# Designing a minibinder for a bacterial DSBA-like thioredoxin domain

The target is a bacterial DSBA-like thioredoxin domain-containing protein.

Target sequence: MVAVLNLASIADIFSVMNIDFKNPTIKFYFSFQCPYSYMTWEMLKSLLSNKVSVAPIEIGLFSQSNSKYNYQDIWAEPRWNRLIKDAAKLNIKITPPAKYVSGVTASRAIEAYGNINGIDYITSVFRGVFFSRIDISLQNALRLHLQSEGLDSSVLSTAIDQPETEKKANDQLLLWGHERIRTLPTVELNDERYCGFIDKSGLERFLRSELD

Starting binder sequence: SRSARELRPALVRLRRHVYRGELSVEQAEGIVAIARNDLMRVLATPGAEIDVDALAAQVRRMLSHIPGPTRDPIMRVVRQILEILRRFVRRLRS

Co-folded model of the target and the binder:
Amino acid sequence: MVAVLNLASIADIFSVMNIDFKNPTIKFYFSFQCPYSYMTWEMLKSLLSNKVSVAPIEIGLFSQSNSKYNYQDIWAEPRWNRLIKDAAKLNIKITPPAKYVSGVTASRAIEAYGNINGIDYITSVFRGVFFSRIDISLQNALRLHLQSEGLDSSVLSTAIDQPETEKKANDQLLLWGHERIRTLPTVELNDERYCGFIDKSGLERFLRSELD
Amino acid sequence: SRSARELRPALVRLRRHVYRGELSVEQAEGIVAIARNDLMRVLATPGAEIDVDALAAQVRRMLSHIPGPTRDPIMRVVRQILEILRRFVRRLRS
């Protein structure tokens, strides 16, 4: 028993000493149909844009294209009233969508926009859903919305016709199961996860614990 | 374990110096390697101890090109790491 306890303690020490010193990595697990994903993304962007950092931050964007959200009777749900109040406190404009809108088309184009353009892309899609009330499931409506925001909408058109984006979307379904993501949104910083909707101070503390 | 809970925050503080550009990845990995190798030696050698001053001097020489105002906070973290490991060895042997 003493020898077993000593071995476990030694293993713990060496495990902690395997810490990774490479650039910080953020993985954002979200759904375009999830209003708290939208709110968390706006908070995350705001917090990251205000930080002075020498190290570049790598950001991975992981959309769940098949959301369980049902927006029928949206104004009858007390949840939506609270959500609008929460968004107002954060100075985030939000309007509940009139109906369910599939995120499949929008999700397929994320990788085609790349790391930097992908940030602007998912921001535009989110605002299309929750501020402009665009039906992003309609390719033409989404394309025109992206154009109005100054994004290259031909990237969307090209991406949704490519077999590689379909394959990658299917691979993401396997990844979600493998990673055991059970709550949206989820923000992963390096190997630590903060699951569910986070108030701004909580998200800030989470980011500062690893970056500051 | 208690020692691991103490050690992780100190290593995260060292990593923050890398994120700020005050250390390279290679330097941080080298610091941990120095500590790991001596811990392995001490665990294999009855009665041996981690000599914090000697290892800190070795690390300070490795960081000799870093200006003092930047290097001194890094060396405080390095000493914290080494002290945690020295206390860990003492706890194992008590």
């Amino acid at each position: 028993m003493v020898a077993v306890l000593n071995l476990a303690s030694i293993a713990d020490i060496f495990s902690v000493m395997n810490i990774d010193f490479k650039n910080p990595t953020i993985k954002f697990y979200f759904s375009f149909q999830c209003p708290y994903s939208y709110m968390t993304w706006e908070m995350l962007k705001s917090l990251l844009s205000n930080k002075v950092s020498v190290a570049p931050i790598e950001i991975g964007l992981f959309s769940q294209s098949n959301s369980k959200y049902n927006y029928q009777d949206i104004w009858a749900e007390p949840r939506w009233n609270r959500l609008i109040k929460d968004a107002a406190k954060l100075n985030i404009k939000i309007t509940p969508p009139a109906k369910y809108v599939s995120g499949v088309t929008a999700s397929r184009a994320i990788e085609a926009y790349g790391n930097i353009n992908g940030i602007d892309y998912i921001t535009s899609v989110f605002r299309g859903v929750f501020f402009s009330r665009i039906d992003i499931s309609l390719q033409n409506a989404l394309r025109l919305h992206l154009q109005s925001e100054g994004l290259d909408s031909s990237v969307l058109s090209t991406a949704i016709d490519q077999p590689e984006t379909e394959k990658k979307a299917n691979d993401q379904l396997l990844l979600w199961g493998h990673e055991r993501i059970r709550t949206l949104p989820t923000v992963e910083l390096n190997d630590e996860r903060y699951c569910g909707f986070i108030d701004k101070s909580g998200l800030e503390r989470f980011l500062r614990s690893e970056l500051d | 374990s208690r020692s691991a809970r103490e050690l992780r925050p100190a290593l995260v503080r060292l990593r923050r110096h890398v994120y700020r550009g005050e250390l390279s990845v290679e330097q941080a990995e080298g610091i941990v390697a120095i500590a790991r190798n001596d811990l392995m030696r001490v665990l294999a050698t009855p009665g041996a101890e981690i000599d914090v001053d000697a290892l800190a001097a070795q690390v300070r020489r490795m960081l000799s090109h870093i200006p003092g105002p930047t290097r001194d906070p890094i060396m405080r973290v390095v000493r914290q790491i080494l002290e945690i490991l020295r206390r860990f060895v003492r706890r194992l042997r008590s």

All structures and binding effects described here come from computation rather than experiment.

## Around the target's Phe14, Val16 and Phe21

The first trial puts alanine in place of the binder's Met40, which rests against the target's Phe14. The substitution is predicted to be tolerated. Alanine hardly reaches the ring, but the binder's Arg36, Leu39 and Leu43 also meet it and probably suffice. The starting design remains the current lead.

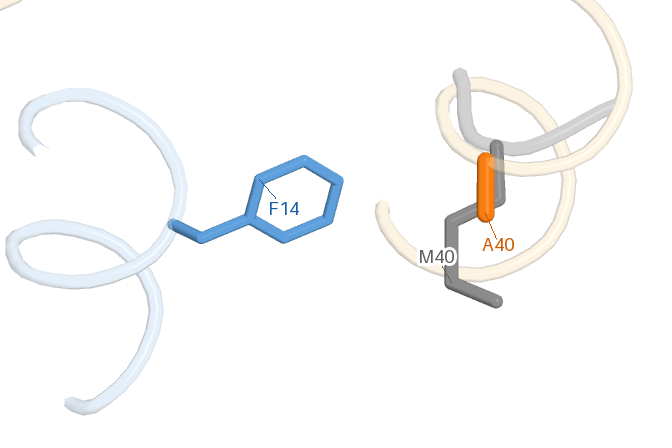
Alanine in place of Met40 beside the target's Phe14, with the old side chain gray, the new one orange and target residues blue. Each close-up shows one of several predicted models, with close polar atoms joined by dashes; the text goes by what most predictions agree on, which may be fewer bonds.

Next, alanines replace the binder's Leu7, which touches the target's Ile13 and Val16, and Val25, which touches its Phe21. The ranking hardly moves, and neither is kept. Ala25 still reaches Phe21, while Ala7 only grazes its partners. The binder's Leu85 now meets Ile13, perhaps compensating.

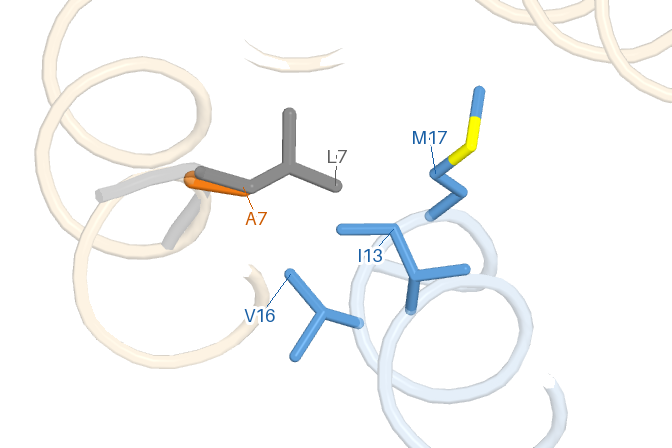
Alanine in place of Leu7, with the target's Ile13, Val16 and Met17.

The third trial puts glutamine in place of the binder's Arg15 and glutamate in place of Arg20. Arg15 lies against the target's Ile19 and Phe21, hydrogen-bonds to its Asp20 backbone and forms a salt bridge with its Glu210. Arg20 hydrogen-bonds to the target's Asp212 backbone. This variant is predicted to bind far worse and is dropped. Gln15 retains those contacts except the salt bridge, Glu20 finds no lasting partner, and the binder repositions, losing Arg8's salt bridges too. Removing positive charge near an acidic surface is a plausible cause, though the two substitutions cannot be separated.

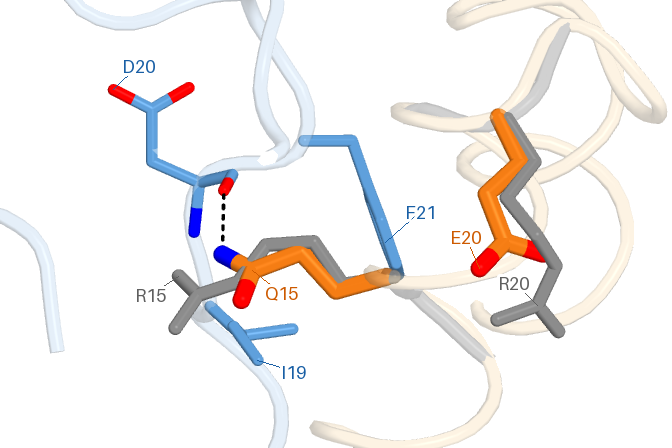
Glutamine and glutamate in place of Arg15 and Arg20, with the old binder overlaid on the new pose near the target's Ile19, Asp20 and Phe21.

Phenylalanine then replaces the binder's Leu39, another neighbor of the target's Phe14, while lysine replaces Leu92, which touches the target's Asn6 and Ile10. The predicted effect is neutral, so the current lead stands. Phe39 adds a contact with the target's Ile13 and Lys92 gives up Ile10, so small gains and losses may cancel.

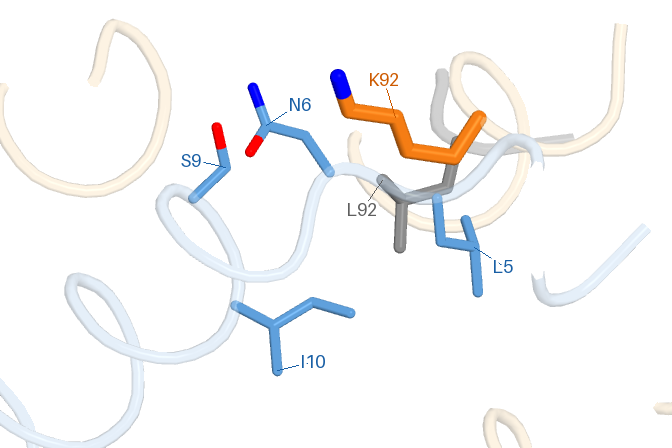
Lysine in place of Leu92, with the target's Leu5, Asn6, Ser9 and Ile10.

## Along the target's Ser9 to Phe21 stretch and beyond

In the fifth trial, tyrosines replace the binder's Arg20, the partner of the target's Asp212 backbone, and Phe88, which sits against the target's Ser9, Ile10 and Ile13. The pair ranks lower and is set aside. Tyr20 turns to the target's Lys51, and Tyr88 hydrogen-bonds to Ser9 and the Ile10 backbone. However, the binder's Arg8 loses its salt bridges to the target's Glu192 and Glu210, which may outweigh the new bonds.

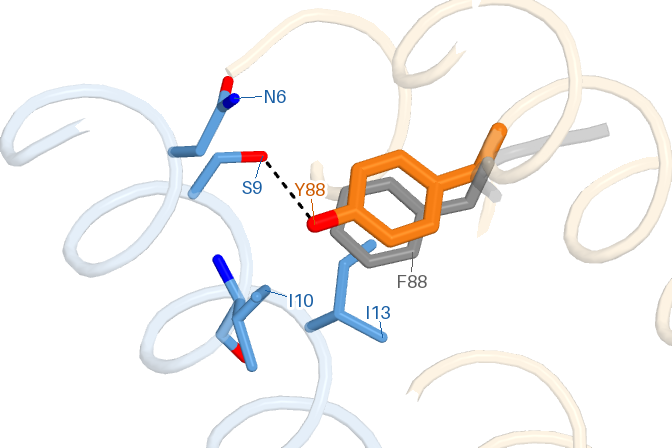
Tyrosine in place of Phe88, with the target's Asn6, Ser9, Ile10 and Ile13.

Methionine is next tried in place of the binder's Glu29, which only brushes the target's Phe21. Predicted binding is essentially unchanged, as is the current lead. Methionine gets no better hold on the ring, suggesting that this position is peripheral.

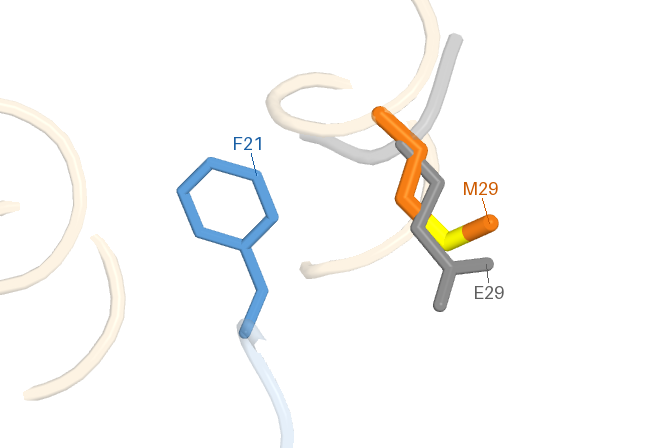
Methionine in place of Glu29, beside the target's Phe21.

The seventh trial puts methionine in place of the binder's Phe88, with its contacts to the target's Ser9, Ile10 and Ile13. The variant ranks level with the current lead and is not adopted. Met88 holds only Ile13, so an aromatic ring seems optional here.

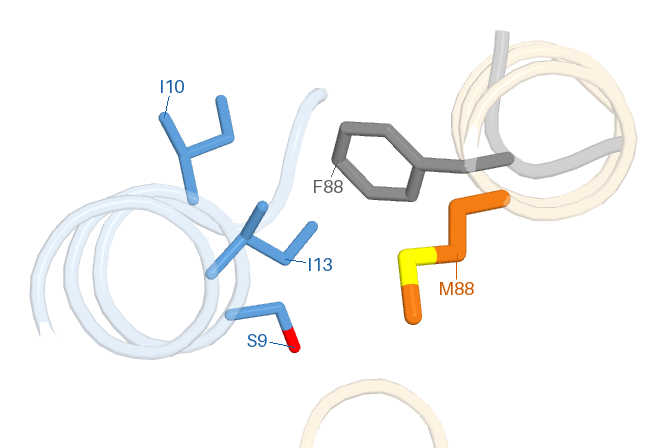
Methionine in place of Phe88, with the target's Ser9, Ile10 and Ile13.

Leucine then replaces the same Phe88. It is predicted to be tolerated, without displacing the current lead. Leu88 also touches only the target's Ile13, and that nonpolar contact may be enough.

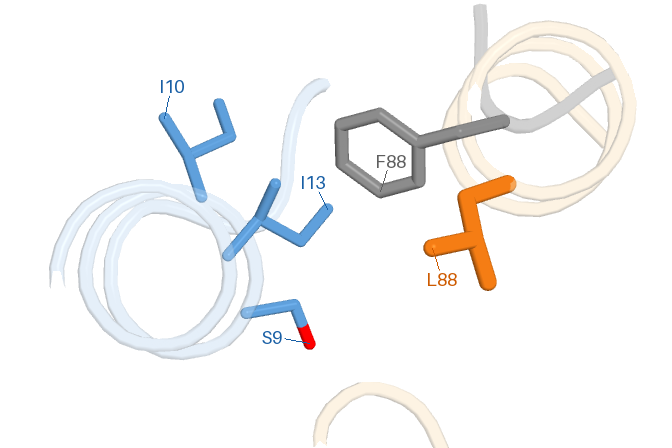
Leucine in place of Phe88, with the target's Ser9, Ile10 and Ile13.

The ninth trial combines tyrosine in place of Phe88 with arginine in place of the binder's Ala4, which touches the target's Asp12. This design ranks higher and becomes the current lead, carrying both substitutions forward. Tyr88 again hydrogen-bonds to the target's Ser9 and Ile10 backbone. Arg4 only skims the target's Asp12, Val16 and Glu192, although its charge may suit the acidic surroundings. This trial alone cannot divide the credit.

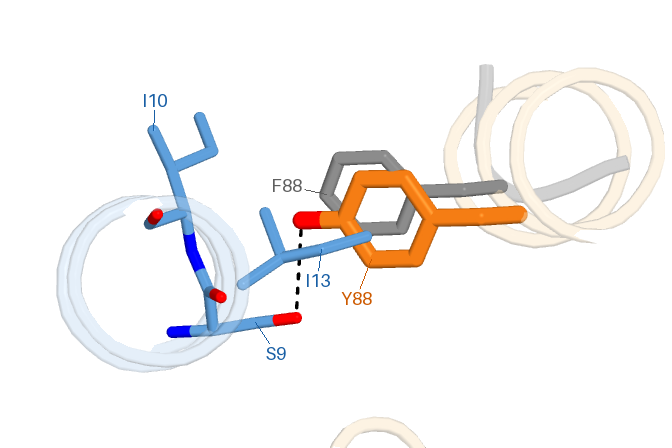
Tyrosine in place of Phe88, with the target's Ser9, Ile10 and Ile13.

## The target's acidic patch and Pro24

Alanine now replaces the binder's Arg8, which lies against the target's Val16 and forms salt bridges with its Asp191, Glu192 and Glu210. The predicted effect is strongly negative, so Arg8 stays. Ala8 scarcely reaches Val16, and the binder's Arg15 also loses its bridge to Glu210. Arg8 appears to anchor a charged network, which a new bridge from the binder's Arg4 to the target's Asp12 does not make up for.

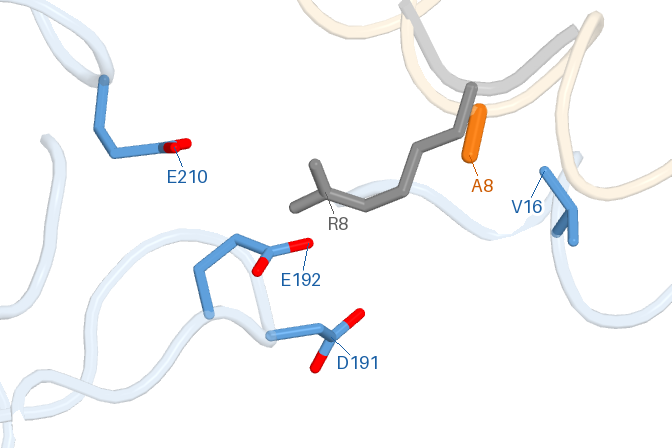
Alanine in place of Arg8, with the target's Val16, Asp191, Glu192 and Glu210.

The eleventh trial puts leucine in place of that same Arg8 and glutamine in place of the binder's Tyr19. The tyrosine nestles against the target's Asn23, Pro24, Ala55 and Leu211, and hydrogen-bonds to its Asn190 and Ala55 backbone. The variant ranks far lower and is discarded. Leu8 touches the target's Val16 and Asn190 but cannot form salt bridges, while Gln19 makes only a hydrogen bond to the target's Thr25. Either loss could be costly.

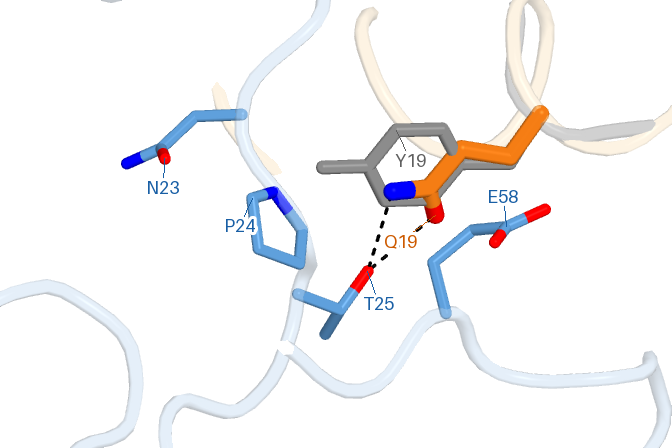
Glutamine in place of Tyr19, with the old binder overlaid on the new pose near the target's Asn23, Pro24, Thr25 and Glu58.

## From the target's Ser9 to its C-terminus

Phenylalanine next returns in place of the binder's Tyr88, which hydrogen-bonds to the target's Ser9 and Ile10 backbone and touches its Ile13. The ranking holds steady, and the current lead keeps tyrosine. Phe88 contacts all three residues without hydrogen bonds. The hydroxyl therefore seems dispensable, pointing to Arg4 as the source of the ninth trial's gain and to the replacement of Arg20 as the fifth trial's problem.

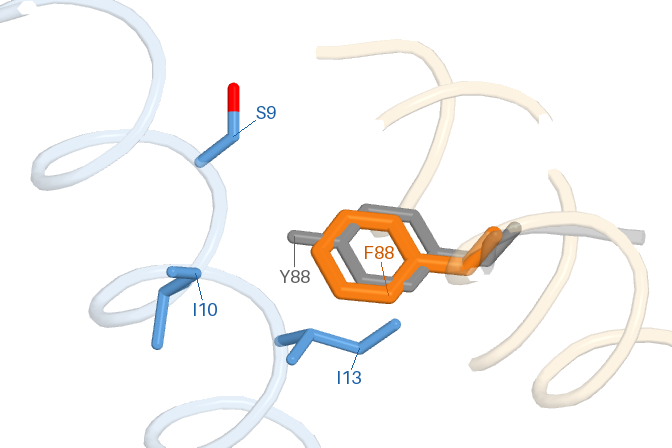
Phenylalanine in place of Tyr88, with the target's Ser9, Ile10 and Ile13.

The thirteenth trial puts lysine in place of the binder's Arg16, which hydrogen-bonds to the backbone of the target's Ser209 and Asp212 and lies along its Glu210, Leu211 and Asp212. The substitution is predicted to be advantageous and joins the current lead. Lys16 preserves the charge and those contacts except Leu211, and the binder's Arg4 gains a salt bridge to the target's Asp191. The slimmer side chain may let the helix settle differently, but the local contacts do not explain the gain.

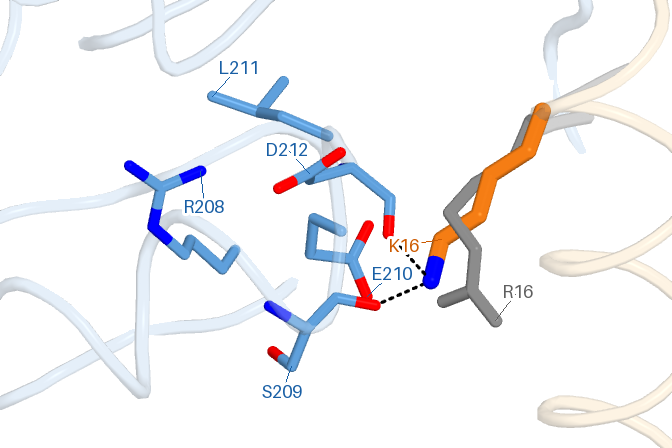
Lysine in place of Arg16, with the target's Arg208, Ser209, Glu210, Leu211 and Asp212.

Alanine then replaces the binder's Tyr19, seated among the target's Asn23, Pro24, Ala55, Asn190 and Leu211, while leucine replaces Gln80, which has no stable contact with the target. The result is predicted to bind much worse, and neither is retained. Both new residues lack persistent target contacts. Losing the ring is the likelier cause, although an indirect effect of Leu80 cannot be excluded.

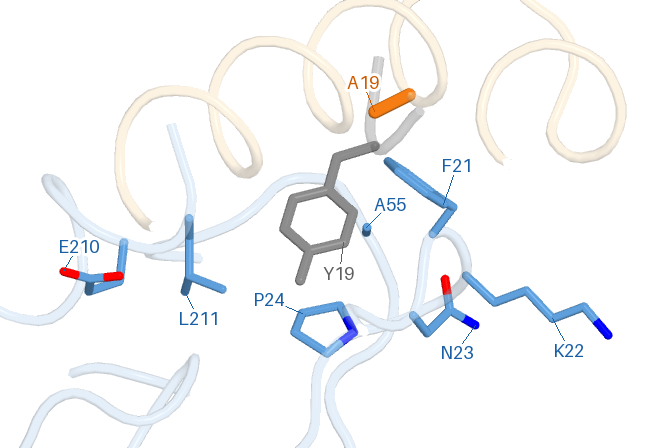
Alanine in place of Tyr19, with target residues including Asn23, Pro24, Ala55 and Leu211.

## Between the target's Phe21 and Glu210

Tyrosine is tried in place of the binder's Arg15, which touches the target's Ile19, Phe21 and Asn190, hydrogen-bonds to its Asp20 backbone and pairs with its Glu210. This is predicted to be severely damaging, leaving the current lead in place. The binder docks differently, and Tyr15 keeps only Phe21. A rigid, neutral ring apparently cannot match arginine's combination of nonpolar stem and charged tip.

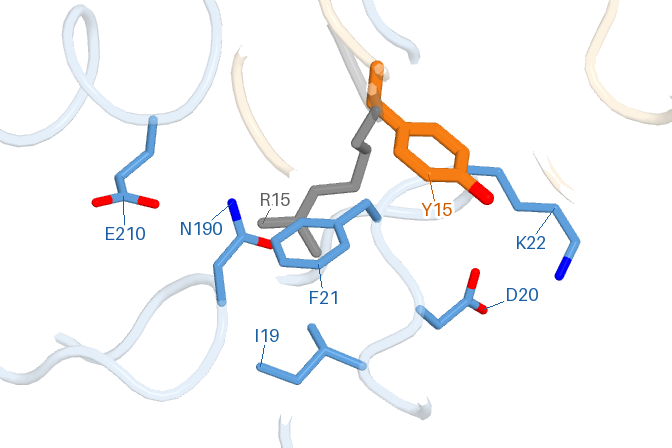
Tyrosine in place of Arg15, with target residues including Ile19, Asp20, Phe21 and Glu210.

Phenylalanine then takes the place of the same Arg15, the link between the target's Phe21, Asp20 and Glu210. It ranks far lower and is not kept. The complex is too uncertain for contacts to be read, but glutamine, tyrosine and phenylalanine all lack the positive charge, a plausible shared cause.

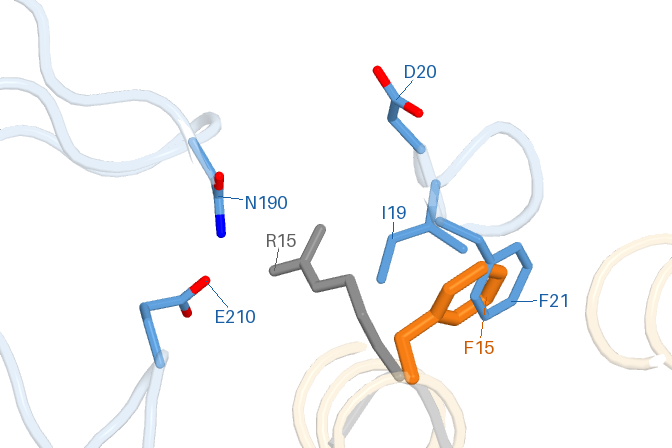
Phenylalanine in place of Arg15, overlaid on the earlier design's pose near the target's Ile19, Asp20, Phe21, Asn190 and Glu210.

## What this target wants from a binder

The best design overall comes from the thirteenth trial and differs from the start by Arg4, Lys16 and Tyr88. It is predicted to bind far better than the starting design, with a confidently modelled interface.

Final binder sequence: SRSRRELRPALVRLRKHVYRGELSVEQAEGIVAIARNDLMRVLATPGAEIDVDALAAQVRRMLSHIPGPTRDPIMRVVRQILEILRRYVRRLRS

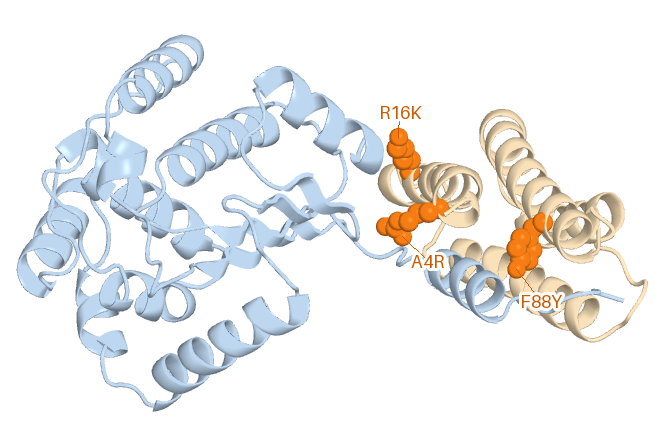
The final complex, with the target pale blue, the binder pale orange and side chains that differ from the start as orange spheres.

The predictions favor a positively charged first helix facing the target's Asp191, Glu192 and Glu210. The clearest needs are the binder's Arg8, reaching all three, and Arg15, spanning the target's Phe21, Asp20 backbone and Glu210. They also favor arginine at binder position 4 and lysine over arginine at 16. Tyr19, against the target's Pro24 and Leu211, and Arg20 look worth keeping, though both were changed only in pairs.

The nonpolar contacts around the target's Ile13 and Phe14 appear more forgiving: binder position 88 accepts phenylalanine, tyrosine, methionine or leucine, and positions 7 and 40 accept alanine. The predictions argue against removing the charge at binder position 8, putting an aromatic ring at 15, or shrinking the side chain at 19.